Target, a DUF4065 domain-containing protein from Coriobacteriaceae: MENRDELKYSAMDIAKYAVNRQYKSNRPISNLQLQKILYFLQIVFTSKTGHLLFSDQFEAWPYGPVIRDVYVKFADCGGYPIRREFNIAIDDRTKPFLDAGIDTLAKKSPWDLVRVSHAEGSPWDTVYNLDGKHKGIIPNKLIMQCALGANVRR

Starting design, a 93-residue minibinder: DDDDDDRSVKSALAALASLVRKAIRAEDDSDSEESRRRIRRLFSPVIARALRRIVRRSEDPELFINLFLAFHAFVRNGDFPPLYRFLRRFLRR

This is the structural model for those sequences.
């Protein structure tokens, strides 16, 4: 494990990989789809492996969790699909997870993913609604709790 | 060896589907929102634990991602029938 913040990839690396994969498959994704893909890749990876895919923290925006730097990177596309190529090297152990996850999540309605991310007691809900911190940082602690714990509504 | 893991996952999925159906029947038999809330509180942790165990063991990335998404939708809505329908679809494959 390389120690550059203890993780191999940044959220931007994963975002570029996802954008490239979907563009080469002739199914380019929007910025909104990309943000939801990043969020659910992070949670599912953490749930499966016990550690984060990237250390970048989400912010609780009105349409769900967002990595600000990634959003800004692709903001000039507006709501349109991102048609960009990137060459991001992904290790052989992580690649099958990313490929299957990106393909699966890209087929979901982005609005359904927004609804899931807004679930009561979710990391987004805690910051946005319970704490009232619109565009506030969603601490990775909450992401870890969501991924590793049983999330039963009280 | 890989076949043993796949058979184990399919068996765990069948057990999970049976458990979810029991939760649906319990909710259908209840006559108050308080009773349904109690049923959800009883079944949800067991269902969540079983789901996470399958996610950790599955070698099929498409299965564990869709199953995880179904779990998070269930937690938000407390909604067993869509989870049950999802599990049945995967068991037929």
């Amino acid at each position: 494990m390389e120690n550059r913040d203890e993780l191999k990839y940044s959220a931007m690396d994963i975002a570029k990989y996802a954008v490239n994969r979907q563009y080469k498959s002739n199914r380019p994704i929007s910025n909104l789809q990309l943000q939801k893909i990043l969020y659910f890749l992070q949670i599912v990876f953490t749930s499966k492996t016990g550690h984060l895919l990237f250390s970048d923290q989400f912010e609780a925006w009105p349409y769900g969790p967002v990595i600000r730097d990634v959003y800004v990177k692709f903001a000039d596309c507006g709501g349109y699909p991102i048609r960009r190529e990137f060459n991001i090297a992904i290790d052989d152990r992580t690649k099958p997870f990313l490929d299957a996850g990106i393909d699966t999540l890209a087929k979901k309605s982005p609005w359904d993913l927004v609804r899931v991310s807004h679930a009561e007691g979710s990391p987004w809900d805690t910051v946005y609604n319970l704490d009232g911190k619109h565009k506030g940082i969603i601490p990775n602690k909450l992401i870890m709790q969501c991924a590793l714990g049983a999330n039963v509504r009280r | 060896d890989d076949d043993d893991d796949d058979r184990s996952v399919k068996s765990a999925l069948a057990a999970l589907a049976s458990l979810v159906r029991k939760a649906i029947r319990a909710e259908d038999d209840s006559d108050s929102e308080e009773s349904r809330r109690r049923i959800r509180r009883l079944f949800s942790p067991v269902i969540a634990r079983a789901l996470r165990r399958i996610v950790r063991r599955s070698e099929d990335p498409e299965l564990f991602i869709n199953l995880f998404l179904a779990f998070h939708a269930f937690v938000r809505n407390g909604d067993f029938p869509p989870l049950y329908r999802f599990l049945r679809r995967f068991l037929r494959r």

The site comprised helical target residues within 39–48, 96–105, 112–117 and 146–148, along with nearby loops. All structures and effects on binding were computed, not measured. Each variant was made from, and compared with, the best design so far, called the reference. All changes were in the binder.

## Variant 1

Incorporating V55H/F64E/R76F was predicted to leave affinity about the same. Position 55 lay in helix 2, and positions 64 and 76 in helix 3. Neither design could be placed reliably on the target, so there were no contacts to interpret. The start remained the reference.

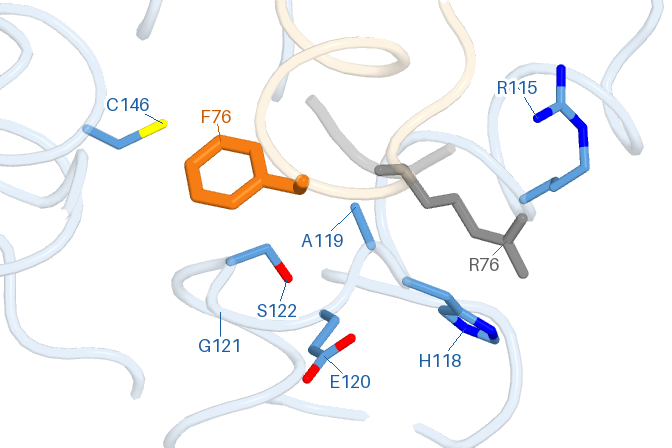
R76F near target R115, A119 and E120, with the old side chain gray, the new one orange and target residues blue. The close-ups each come from a single predicted structure, whose polar contacts are dashed; only those that persist from model to model count as bonds in the text.

## Variant 2

For P61I/R76A, both in helix 3, the binding prediction improved. A defined pose emerged, with I61 against target F97 and A76 making no consistent contact. Isoleucine offers a larger nonpolar surface than proline and may have suited the aromatic ring, although the two changes could not be separated. This variant became the reference.

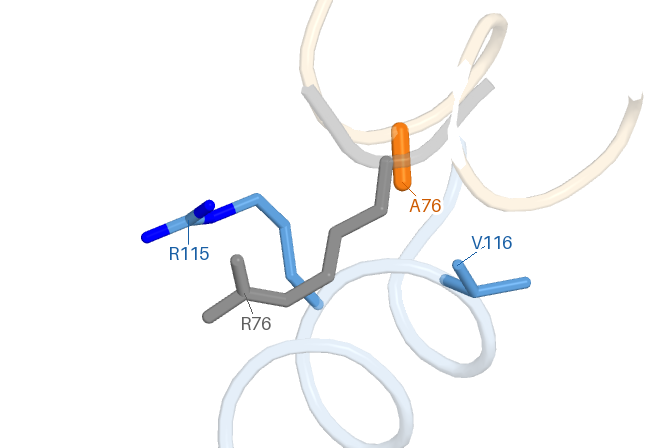
R76A near target R115 and V116, with the old binder laid onto the new pose.

## Variant 3

Given I65S/F68L, the model expected greatly diminished binding. In helix 3 of the reference, I65 had rested on target V44, G101 and T104, and F68 on target I43 and V44. The variant had no reliable pose. A small polar serine and the loss of a ring probably left this largely nonpolar patch poorly covered, and both changes were dropped.

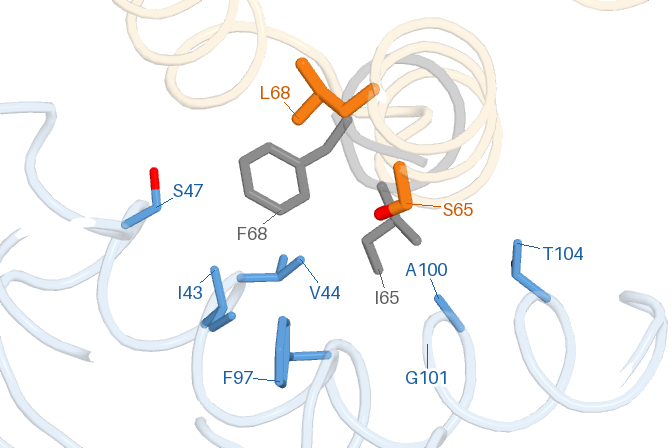
I65S/F68L near target I43, V44, G101 and T104, with the variant laid onto the earlier design's pose.

## Variant 4

With the reference as the baseline, F68A/A73L lowered predicted affinity. Alanine removed the ring that had met target I43 and V44, while leucine enlarged a helix 3 residue that had only grazed target V116. The pose again became uncertain. Lost packing at 68 was a plausible cause, though not an isolated one, and the reference stood.

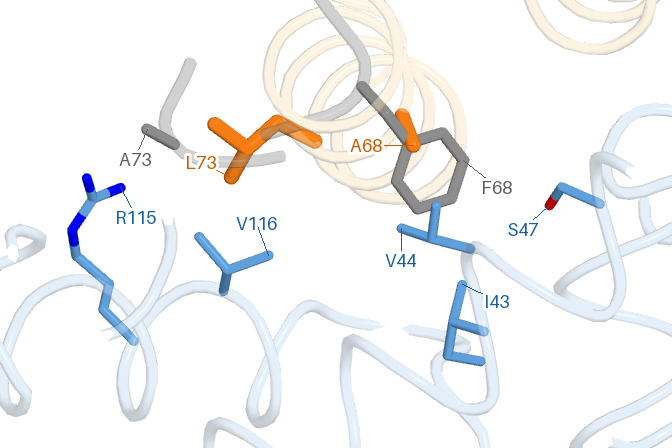
F68A/A73L near target I43, V44 and V116.

## Variant 5

Incorporating S58A/I65V/A76V was predicted to reduce affinity sharply, and no dependable pose remained. Loop residue S58 had formed a backbone hydrogen bond with target K48, I65 had packed against target V44, G101 and T104, and A76 had lacked a stable contact. Alanine can make the same backbone bond, so the shorter side chain at 65 was one candidate cause, alongside altered loop shape or added bulk at 76. None was kept.

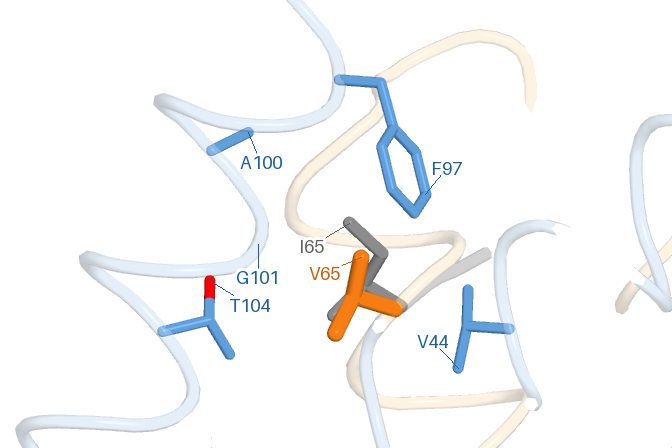
I65V near target V44, G101 and T104.

## Variant 6

For L69Y/N77I, both in helix 3, predicted binding weakened. L69 had sat against target F40 and K108, and N77 had brushed target R115. The variant could not be positioned with confidence and was discarded. Tyrosine may have fitted the leucine's space poorly, and isoleucine offered no polar partner for the arginine.

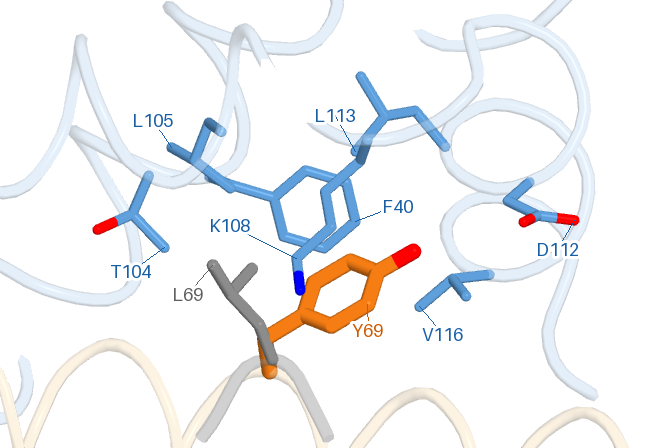
L69Y near target F40, K108 and L113.

## Variant 7

Given F64M/N77D, the model expected essentially unaltered binding. F64 had packed against target V44 and K48, whereas M64 kept only K48. D77 turned a marginal contact with target R115 into packing and a salt bridge. Elsewhere, binder R40 paired with target E120, and binder R52 and V55 engaged target S47. These gains may have offset the reduced packing at 64, but brought no net benefit, and the reference was retained.

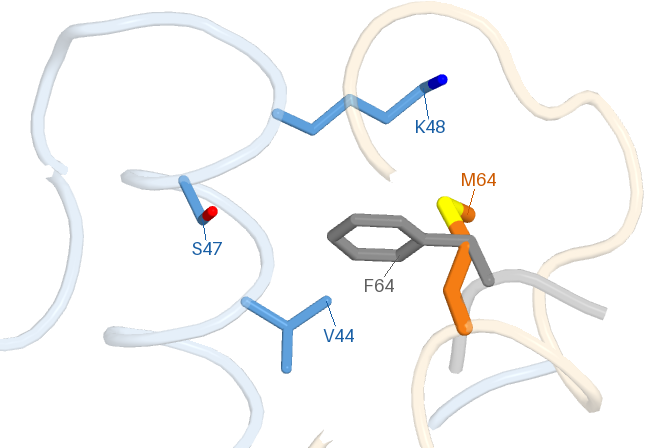
F64M near target V44, S47 and K48.

## Variant 8

Relative to the reference, R41W/L69Y/A76L lowered predicted affinity substantially. Neither R41 in helix 2 nor A76 had held a steady contact, while L69 had packed against target F40 and K108. No reliable pose was found. The recurrence of L69Y suggested a poor fit for tyrosine, though the other changes may have deepened the loss. All were dropped.

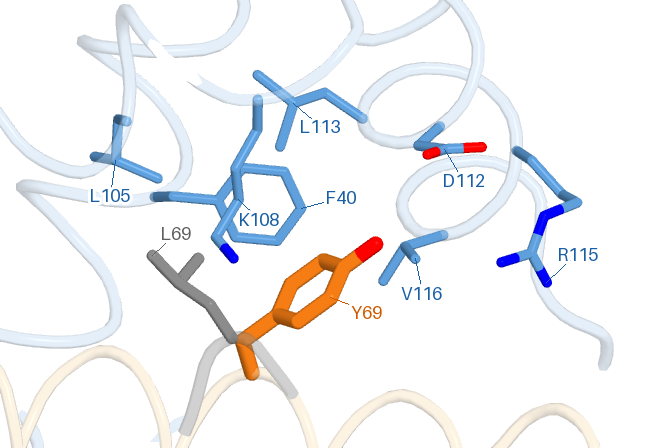
L69Y near target F40, L105, K108 and L113.

## Variant 9

Incorporating A73R/V75L was predicted to boost affinity. In helix 3, R73 only grazed target V116, as alanine had, and position 75 still made no consistent contact. Binder R52 gained packing against target V152, but the contacts at the changed positions did not explain the improvement. This variant became the reference.

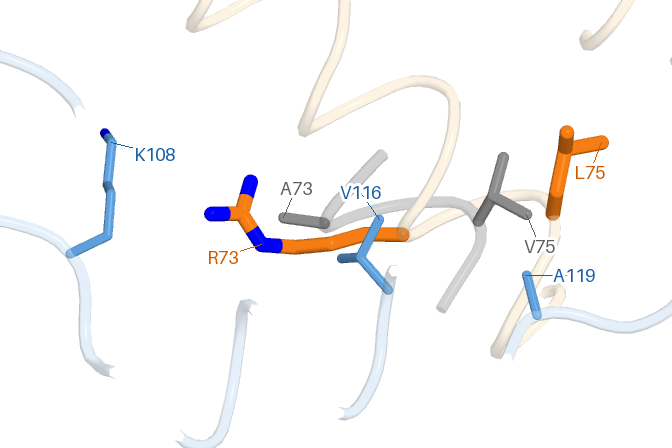
A73R/V75L near target K108, V116 and A119.

## Variant 10

For I61W/E62S/L69Y, all in helix 3, the prediction was weaker binding. The pose shifted, and W61 kept target K48 and F97 but exchanged A100 for P96. E62 had packed against target T104, whereas the shorter S62 only skimmed T104 and A100. Y69 kept target K108 and L113 and reached V116, but lost F40.

Binder I65 also lost target V44, and binder R52 lost V152. The larger rings may have displaced the helix from its nonpolar seat. The reference was unchanged.

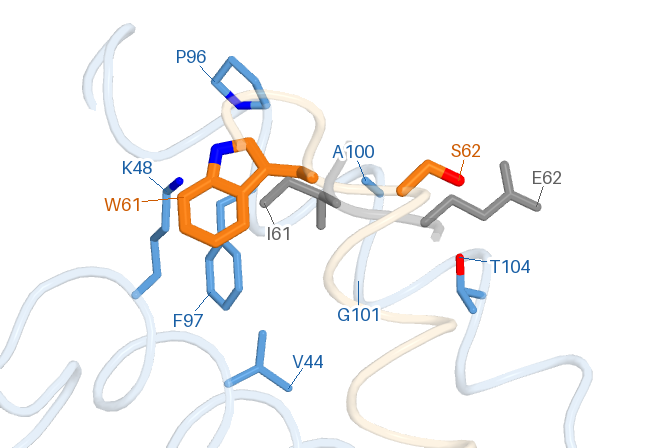
I61W/E62S near target P96, F97, A100 and T104.

## Variant 11

Given R52H/H72F/N77E, the model expected improved binding. In helix 3, H72 had packed only against target V116, whereas F72 reached F40, I43, V116, A119 and C146, a hydrophobic pocket that plausibly suited a nonpolar ring better than polar histidine. E77 formed a salt bridge with target R115, where N77 had no stable contact. In helix 2, R52 had rested on target V152, while H52 hydrogen-bonded to S47 and packed against S47 and L148.

The pose shifted: binder V55 gained packing and a backbone hydrogen bond with target K48, binder F64 reached target F97, and binder I61 left K48. No single change could be credited, and all were carried forward.

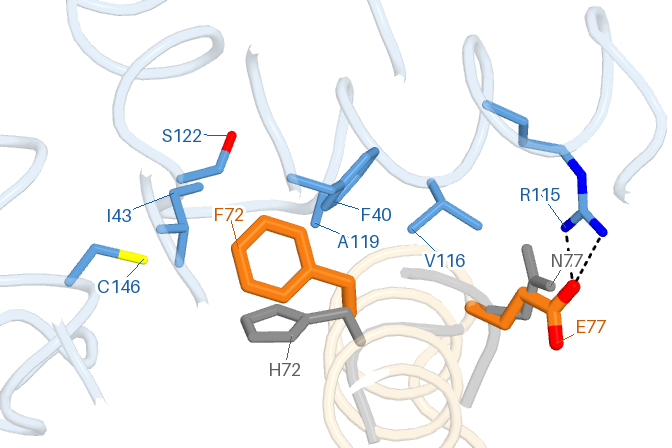
H72F/N77E near target F40, I43, R115, V116, A119 and C146.

## Variant 12

Against the reference, L19I/A48G raised predicted affinity. Position 19 in helix 1 made no steady contact before or after. In helix 2, binder G48 lightly touched target G149, where alanine had made no lasting contact. Removing the methyl group may have allowed a closer approach, but the contacts explained little, especially as the salt bridge from binder E77 to target R115 was lost. This variant became the reference.

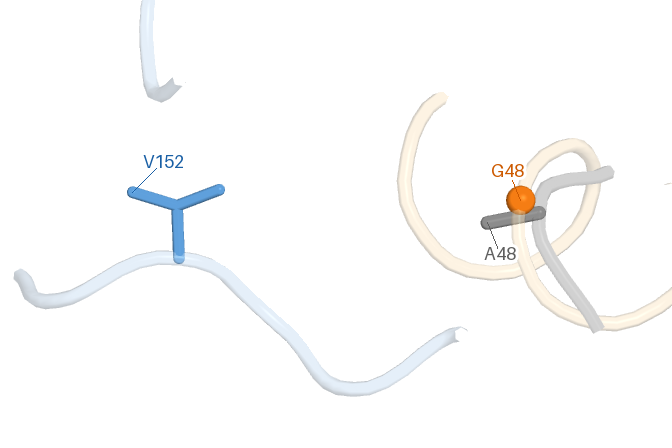
A48G near target V152.

## Variant 13

Incorporating D4E/F64S was predicted to increase affinity. Position 4 in helix 1 remained without a stable contact. F64 had packed against target V44, K48 and F97, and S64 replaced that packing with a hydrogen bond to K48. Binder E77 regained its salt bridge with target R115, while binder R56 lost a backbone hydrogen bond with K48. A small hydroxyl-bearing residue may have suited the neighboring lysine, although its effect was not isolated. Both changes were carried forward.

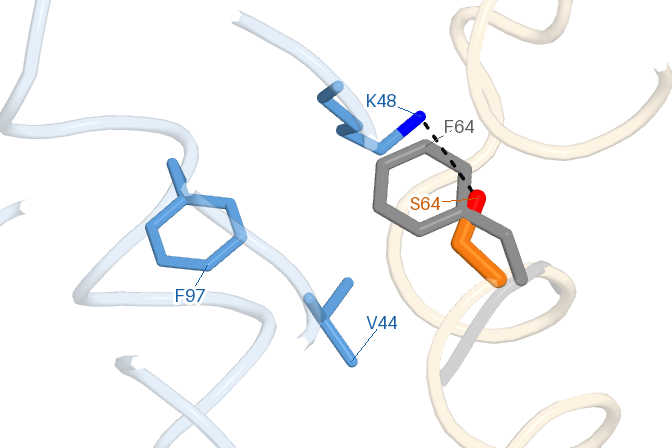
F64S near target V44, K48 and F97.

## Variant 14

For N66Y/L75I/E77R, all in helix 3, predicted binding declined. Y66 gave up the hydrogen bond from N66 to target K108 and packed against T104 instead, while I75 preserved the leucine's contact with target A119. R77 lost the salt bridge with target R115 and made no steady contact, as might be expected of like charges. Binder L69 also lost target L105. The missing polar interactions probably contributed, and the reference stood.

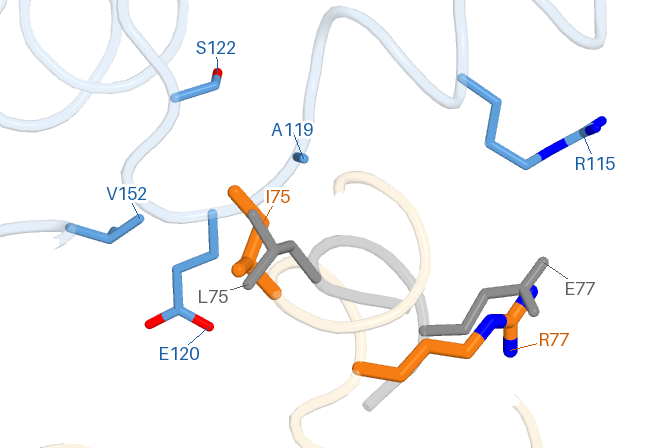
L75I/E77R near target R115, A119 and E120.

## Variant 15

Given R56Y/F68H, the model expected much weaker binding. In helix 2, Y56 only brushed target S47 and K48, as arginine had. F68 had packed against target I43, V44, S47 and A147, whereas H68 retained packing only with V44 and hydrogen-bonded to S47.

Binder H52 lost its packing on S47, and target R115 lost both its salt bridge with binder E77 and its unfavorable proximity to binder R73. New contacts from binder R37 and R41 to target E120, and from binder I61 to target P96, did not compensate. A polar ring in the hydrophobic center was the likeliest cause, and the variant was discarded.

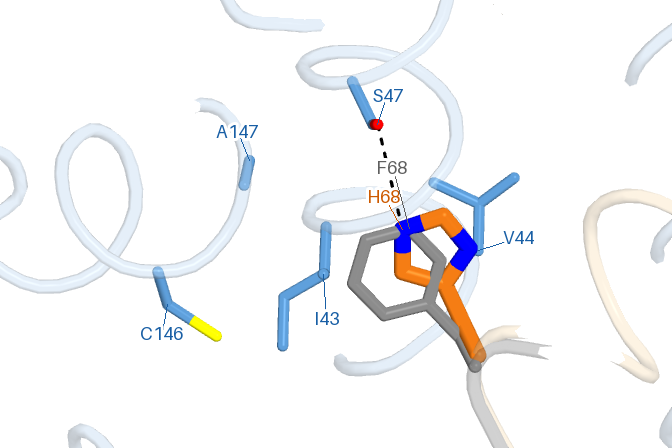
F68H near target I43, V44, S47 and A147.

## Final design and target preferences

Variant 13 was the best design overall, with a confidently modelled interface and far better predicted binding than the start. It carried D4E/L19I/A48G/R52H/P61I/F64S/H72F/A73R/V75L/R76A/N77E.

Final sequence: DDDEDDRSVKSALAALASIVRKAIRAEDDSDSEESRRRIRRLFSPVIGRALHRIVRRSEDIELSINLFLAFFRFLAEGDFPPLYRFLRRFLRR

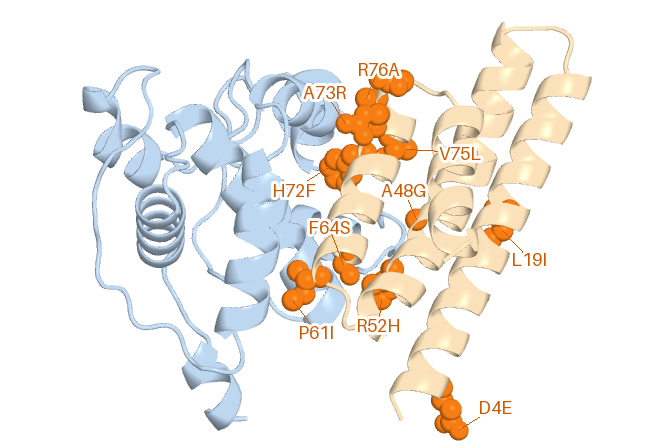
The final complex, with the target pale blue, the binder pale orange and side chains that differ from the start as orange spheres.

The predictions favored a hydrophobic face on binder helix 3. I61 covered target F97 and A100; I65 covered V44, G101, T104 and L105; and L69 covered F40, L105, K108 and L113. Phenylalanines at binder 68 and 72 lay against target I43/V44/A147 and F40/I43/V116/A119/C146, respectively, while binder L75 and A76 met target A119.

Around this core, the favored design supplied hydrogen-bond partners: binder H52 for target S47, binder S64 and backbone bonds at 55 and 58 for target K48, and binder N66 for target K108. An acidic residue at binder 77 complemented target R115, though that salt bridge was not required for every gain.

The predictions disfavored variants that shortened binder I65, replaced F68 with leucine, alanine or histidine, put tyrosine at 69, or combined the loss of N66 with a positive charge at 77. Because every variant carried several changes, these preferences remained inferences.